# Tuning a minibinder against VapB2

The binder covers a largely helical surface of the putative antitoxin VapB2 from Pyrococcus abyssi, where aliphatic and aromatic side chains are interspersed with lysines and glutamates.

Target sequence: MSKTITIADDVYYELVKMKGNKSFSELLRELIGKKKKGNLDILMIAFGTMSEEEVKEFKKKIKEVEEWINSWTPVS

Starting binder, 85 residues: SPESLEEKEKRLKKEILEVLRLMVEANAGGGSPEAGAEKVLNKLDEIFDAADKEEAEILIRMMEIMIKLRPDVFGPLKEYVKSVQ

Structure prediction before any mutation:
Amino acid sequence: MSKTITIADDVYYELVKMKGNKSFSELLRELIGKKKKGNLDILMIAFGTMSEEEVKEFKKKIKEVEEWINSWTPVS
Amino acid sequence: SPESLEEKEKRLKKEILEVLRLMVEANAGGGSPEAGAEKVLNKLDEIFDAADKEEAEILIRMMEIMIKLRPDVFGPLKEYVKSVQ
């Protein structure tokens, strides 16, 4: 069972270059898994290494950035 | 009626504030680090998937400034920001 998608020609040719002798499905699974997995691994490590004291300091730093965001104005 | 630039930027600020809330929750919650990280990434993906080109540029700029101001907090998002450019 498969699905059909429509993509721009330039995207198609870039995928063909990357694909080599794999199927398009194999390439797309790799691209989707590699990109998501990398970012997930980075954040999982960052969040998993904090002590309770580090979490308290993290919250304080986040609050400071929230205050910056709330005071940030686009050019008036 | 189309959204003004000011309304758009306020909405995007609200989205980024939600990302920050999820980051705090991920570190303070009783759940696994993986579950917390996934919530943050899923929210970021939702934001960028919904953003048009102009909105994405604003979001990227905001995130770049956040990383510059607090690399100890937002450094882990550097790779994400690269991935959406």

One stretch of the target's surface presents Leu43, Met44 and Phe47, and another runs from Phe58 through Val65 to Trp68 and Trp72. All structures and binding effects here are computed rather than measured, and may be mistaken. Every change is to the binder, and each variant is built from and compared with the best design so far.

## Variant 1: leucine 41 to isoleucine, arginine 70 to aspartate

Q: Leu41, in binder helix 2, touches target Asn39, Leu40 and Leu43. The binder's loop residue Arg70 pairs with target Glu64, beside Lys61 and Val65. True or false: these changes strengthen predicted binding?

A: False; predicted binding gets weaker, and the starting design stays. Ile41 trades target Leu40 for Lys36. Asp70 forms a salt bridge with target Lys61 but loses Glu64 and Val65, so relieving charge repulsion may not repay the lost contacts.

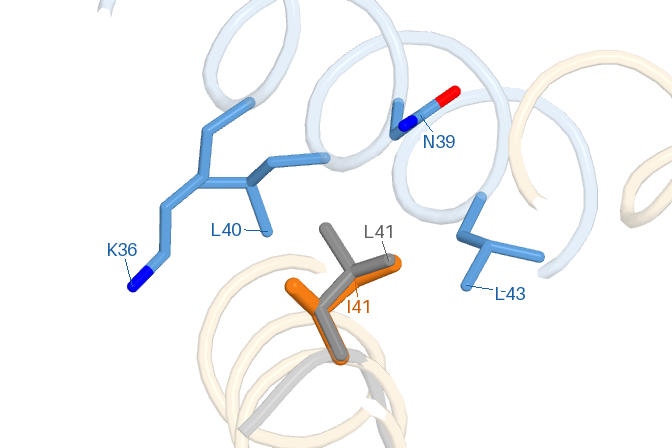
Leucine 41 to isoleucine, old side chain gray and new orange, with target Lys36, Asn39, Leu40 and Leu43 in blue. These views use one predicted model apiece and draw its polar contacts as dashes; some don't hold up in repeat predictions, and the text doesn't count them.

## Variant 2: arginine 21 to tyrosine, alanine 37 to tyrosine

Q: Arg21, in helix 1, has no consistent partner, while Ala37, in helix 2, meets target Leu43, Met44 and Phe47. Do two tyrosines weaken predicted binding?

A: No, they strengthen it slightly in the prediction, and both are kept. Tyr21 hydrogen-bonds to target Glu66, and Tyr37 lies against target Leu43 and Phe47. Either the new bond or the larger hydrophobic surface could be responsible.

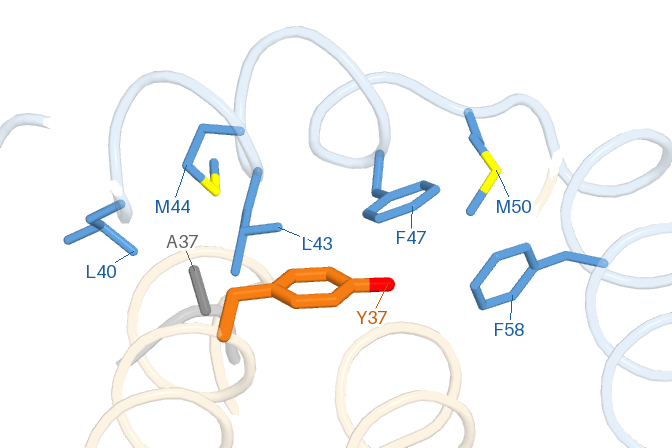
Alanine 37 to tyrosine, with target Leu43, Met44 and Phe47.

## Variant 3: proline 33 to tyrosine, proline 76 to methionine

Q: Pro33, in helix 2, touches target Met44, and Pro76, in helix 4, touches target Ala46 and Phe47. With both replaced, would the binder be expected to hold on more firmly?

A: No, far less firmly, so the prolines stay. The binder cannot be placed reliably, leaving no contacts to interpret. Proline's rigidity may help shape these helices.

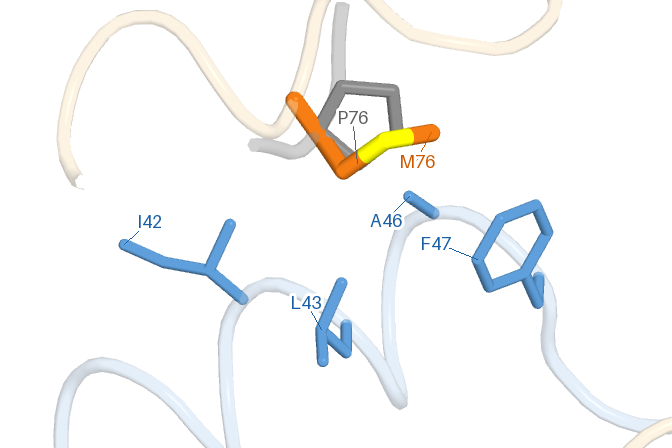
Proline 76 to methionine, with target Ala46 and Phe47.

## Variant 4: lysine 13 to leucine, tyrosine 37 to alanine

Q: Lys13, in helix 1, hydrogen-bonds to the backbone of target Ile69, and Tyr37 covers target Leu43 and Phe47. Does this variant improve predicted binding?

A: No, it is a large regression and is dropped. The modelled binder finds no dependable position. Leucine cannot make lysine's side-chain hydrogen bond and alanine lacks the ring, so two separate anchors may be weakened together.

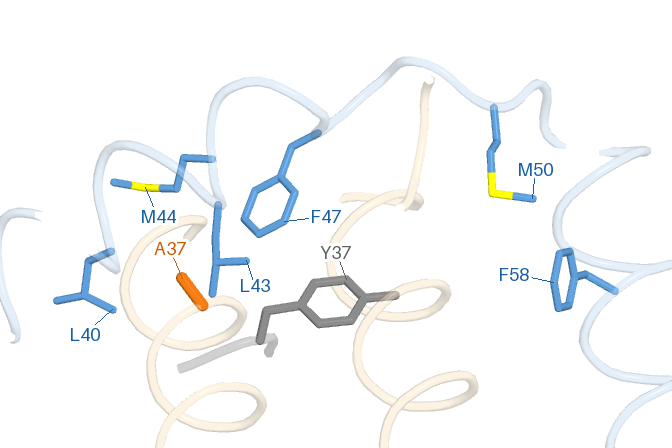
Tyrosine 37 to alanine, with target Leu43 and Phe47.

## Variant 5: tyrosine 37 to alanine, leucine 69 to isoleucine

Q: Tyr37 rests on target Leu43 and Phe47, and binder Leu69, in helix 3, on target Trp68. Would these changes make predicted binding worse or better?

A: Worse, and neither is kept. Ala37 reaches target Leu43, Met44 and Phe47, and the isoleucine still meets target Trp68. Binder Met23 and Pro76 lose target Phe47, however, hinting that the tyrosine organizes its neighbors.

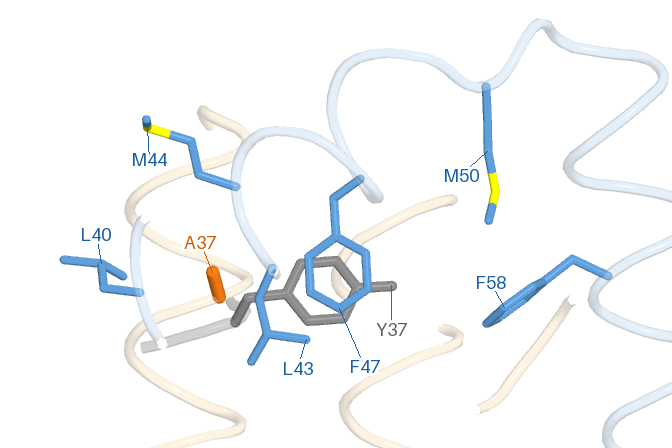
Tyrosine 37 to alanine, with target Leu43, Met44 and Phe47.

## Variant 6: proline 33 to isoleucine, tyrosine 80 to leucine

Q: Pro33 contacts target Met44, and Tyr80, in helix 4, contacts target Asn39. Does replacing them damage modelled binding?

A: It does; modelled binding suffers, and both changes are discarded. Ile33 adds target Gly48, and Leu80 adds target Ile42 and Leu43. These gains do not explain the result, though binder Lys13 losing its hydrogen bond may contribute.

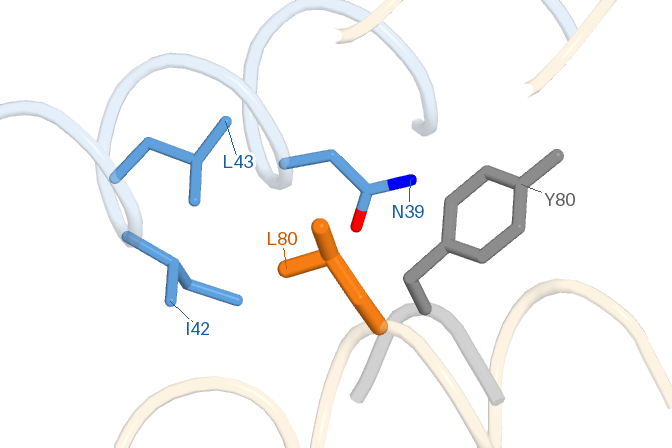
Tyrosine 80 to leucine, with target Asn39, Ile42 and Leu43.

## Variant 7: glutamate 38 to leucine, isoleucine 65 to tryptophan

Q: Glu38, in helix 2, only grazes target Leu40, and Ile65, in helix 3, touches target Trp68. True or false: these changes strengthen predicted binding?

A: True, predicted binding improves, and both carry forward. Leu38 meets target Lys36. Trp65 spans target Trp68 and Trp72, and binder Lys13, Ile58 and Arg61 also gather around the latter. An aromatic cluster plausibly helps, but its share cannot be separated from the leucine's.

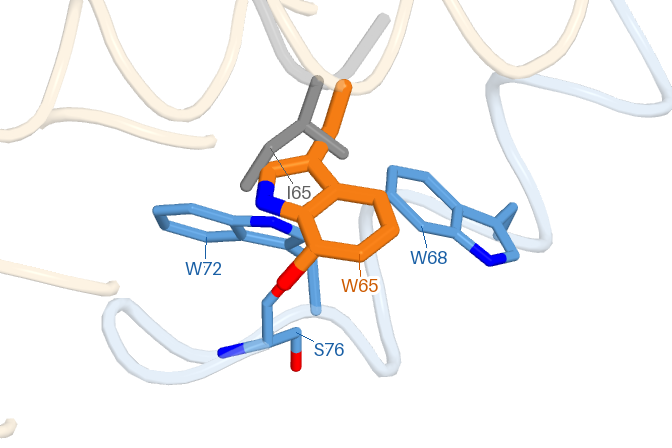
Isoleucine 65 to tryptophan, with target Trp68 and Trp72.

## Variant 8: leucine 17 to tyrosine, methionine 66 to tryptophan

Q: Leu17, in helix 1, lies against target Glu66 and Ile69, and binder Met66, in helix 3, against target Val65 and Ile69. Do aromatic replacements weaken predicted binding?

A: Yes, greatly, and they are rejected. No trustworthy arrangement of the complex emerges. Two bulky rings near target Ile69 may overcrowd the interface.

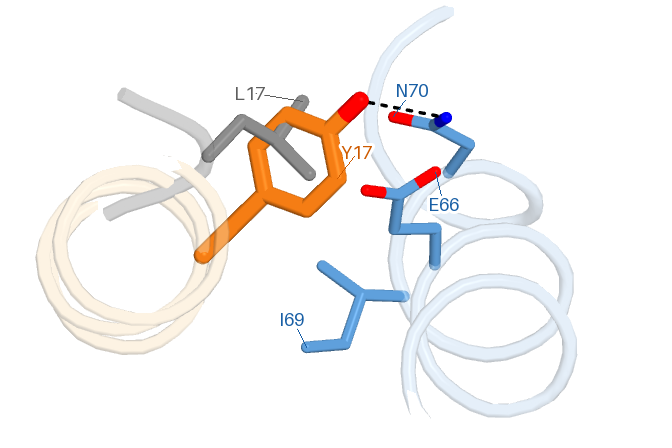
Leucine 17 to tyrosine, with target Glu66, Ile69 and Asn70.

## Variant 9: alanine 28 to phenylalanine, glutamate 34 to tyrosine

Q: Ala28, in helix 1, scarcely reaches target Lys59, while Glu34, in helix 2, meets target Leu40 and Met44. With rings here, would the binder be expected to grip more firmly?

A: No, less firmly, so neither stays. Phe28 leans on target Lys59, and Tyr34 keeps the glutamate's partners. Binder Leu17 loses target Ile69, but the contacts offer no clear explanation.

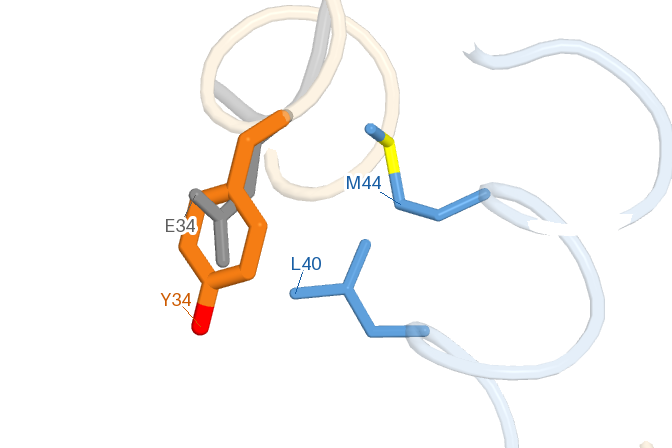
Glutamate 34 to tyrosine, with target Leu40 and Met44.

## Variant 10: arginine 61 to tryptophan

Q: Arg61, in helix 3, lies along target Trp72. Does tryptophan here improve predicted binding?

A: No; it is about the same, and arginine stays. Trp61 also meets target Trp72, but binder Ile58 loses that residue and binder Trp65 loses target Trp68. The ring seems merely to redistribute contact.

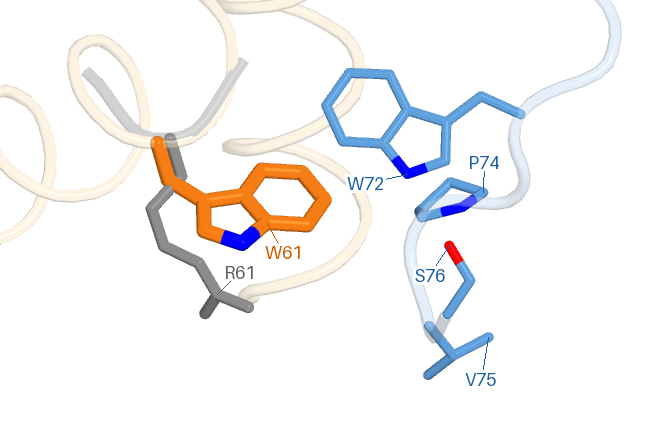
Arginine 61 to tryptophan, with target Trp72 and Pro74.

## Variant 11: isoleucine 16 to methionine

Q: Ile16, in helix 1, just brushes target Ile69. Would methionine make computed binding worse or better?

A: Worse, so it is set aside. Met16 now reaches target Ile69, while binder Ile58 loses target Trp72. The longer, more flexible chain may disturb nearby packing.

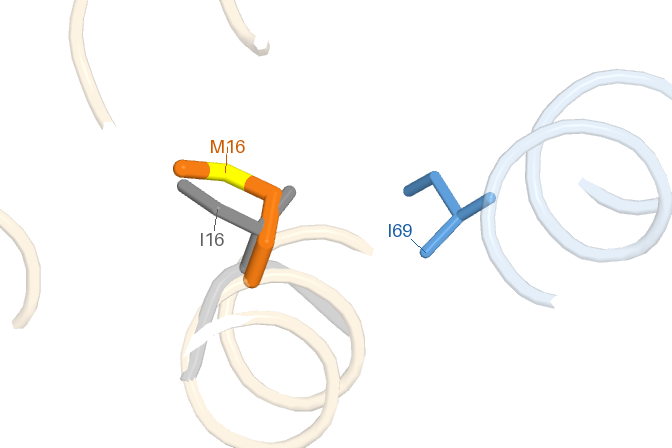
Isoleucine 16 to methionine, with target Ile69.

## Variant 12: isoleucine 16 to methionine, methionine 62 to leucine

Q: Ile16 skims target Ile69, and Met62, in helix 3, touches target Trp72. Does changing both damage predicted binding?

A: It doesn't; predicted binding improves, and both are kept. Met16 hardly contacts target Ile69, whereas Leu62 engages target Trp68 as well as Trp72. Only the leucine distinguishes this from variant 11, so it earns the credit, probably because its branched shape suits the two rings.

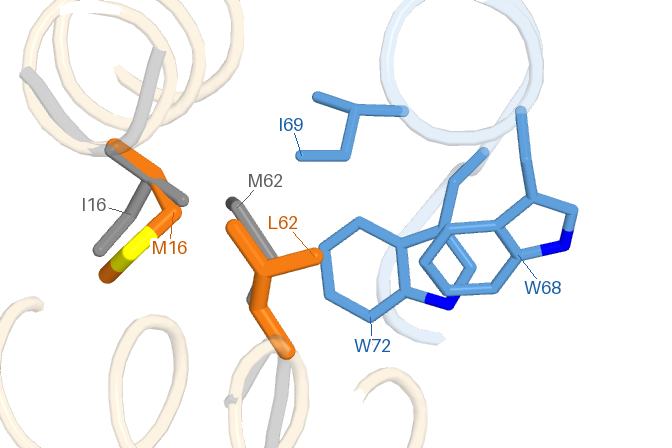
Methionine 62 to leucine and isoleucine 16 to methionine, with target Trp68, Ile69 and Trp72.

## Variant 13: leucine 17 to lysine

Q: Leu17 sits against target Glu66 and Ile69. True or false: lysine here strengthens predicted binding?

A: True, predicted binding improves slightly, and lysine is adopted. Lys17 keeps both contacts and hydrogen-bonds to target Asn70. Its carbon chain apparently stands in for leucine while its amino group reaches a polar partner.

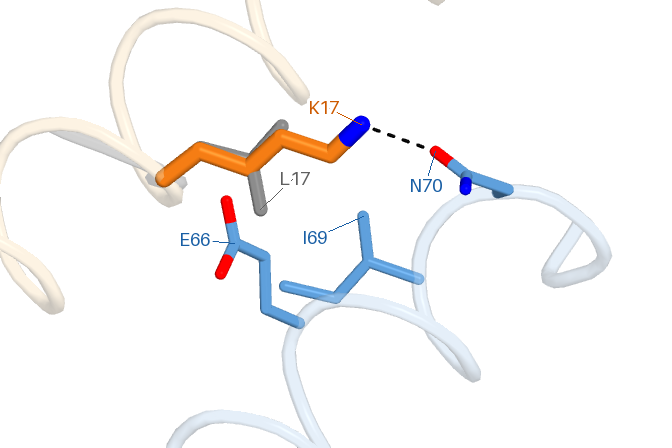
Leucine 17 to lysine, with target Glu66, Ile69 and Asn70.

## Variant 14: methionine 66 to tryptophan

Q: Binder Met66 now touches only target Val65. Does tryptophan on its own weaken predicted binding?

A: Yes, it does, and methionine stays. Trp66 retains target Val65, but binder Arg70 loses it. Although binder Leu20 and Tyr21 gain contacts, the ring may be too bulky here, consistent with variant 8.

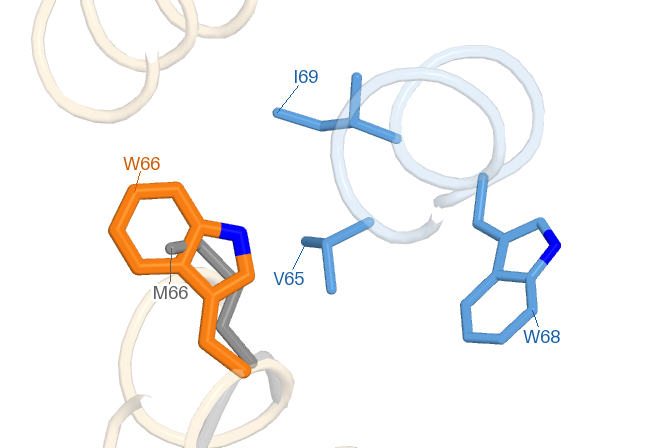
Methionine 66 to tryptophan, with target Val65, Trp68 and Ile69.

## Variant 15: glutamate 79 to histidine

Q: Glu79, in helix 4, rests on target Ile42. With histidine, would the binder be expected to hold on more firmly?

A: No, about as firmly as before, so glutamate stays. His79 keeps target Ile42 and hydrogen-bonds to target Asn39, perhaps only replacing a bond to water.

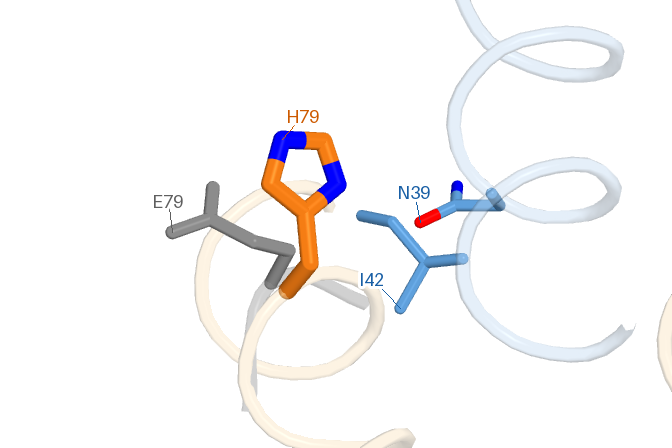
Glutamate 79 to histidine, with target Asn39 and Ile42.

## What this target wants from a binder

Variant 13 is the overall best, carrying Met16, Lys17, Tyr21, Tyr37, Leu38, Leu62 and Trp65. It is predicted to bind far better than the start, with moderate confidence in the modelled interface.

Final sequence: SPESLEEKEKRLKKEMKEVLYLMVEANAGGGSPEAGYLKVLNKLDEIFDAADKEEAEILIRLMEWMIKLRPDVFGPLKEYVKSVQ

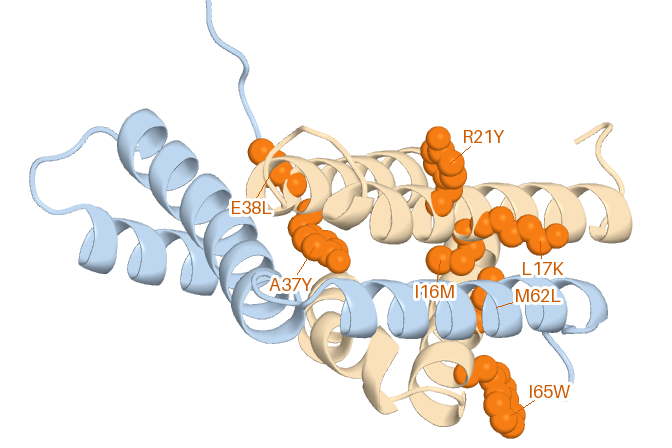
The final complex, target pale blue and binder pale orange, with side chains that differ from the start as orange spheres.

The predictions favor hydrophobic cover for target Trp68 and Trp72, supplied by leucine at binder position 62 and tryptophan at 65. They also favor binder Tyr37 over target Leu43 and Phe47, although Tyr37 and Trp65 were never tested alone. Near target Ile69 and Asn70, they favor lysines at binder positions 13 and 17, which combine nonpolar contact with hydrogen bonds. The evidence is direct only for position 17.

The predictions disfavor tryptophan at binder position 66, and methionine at 16 without Leu62. Paired changes also suggest keeping binder Pro33, Pro76 and Arg70, whose salt bridge to target Glu64 persists. Avoid adding bulk simply to gain contacts: the favored side chains generally fit their own patch while letting neighboring anchors stay in place.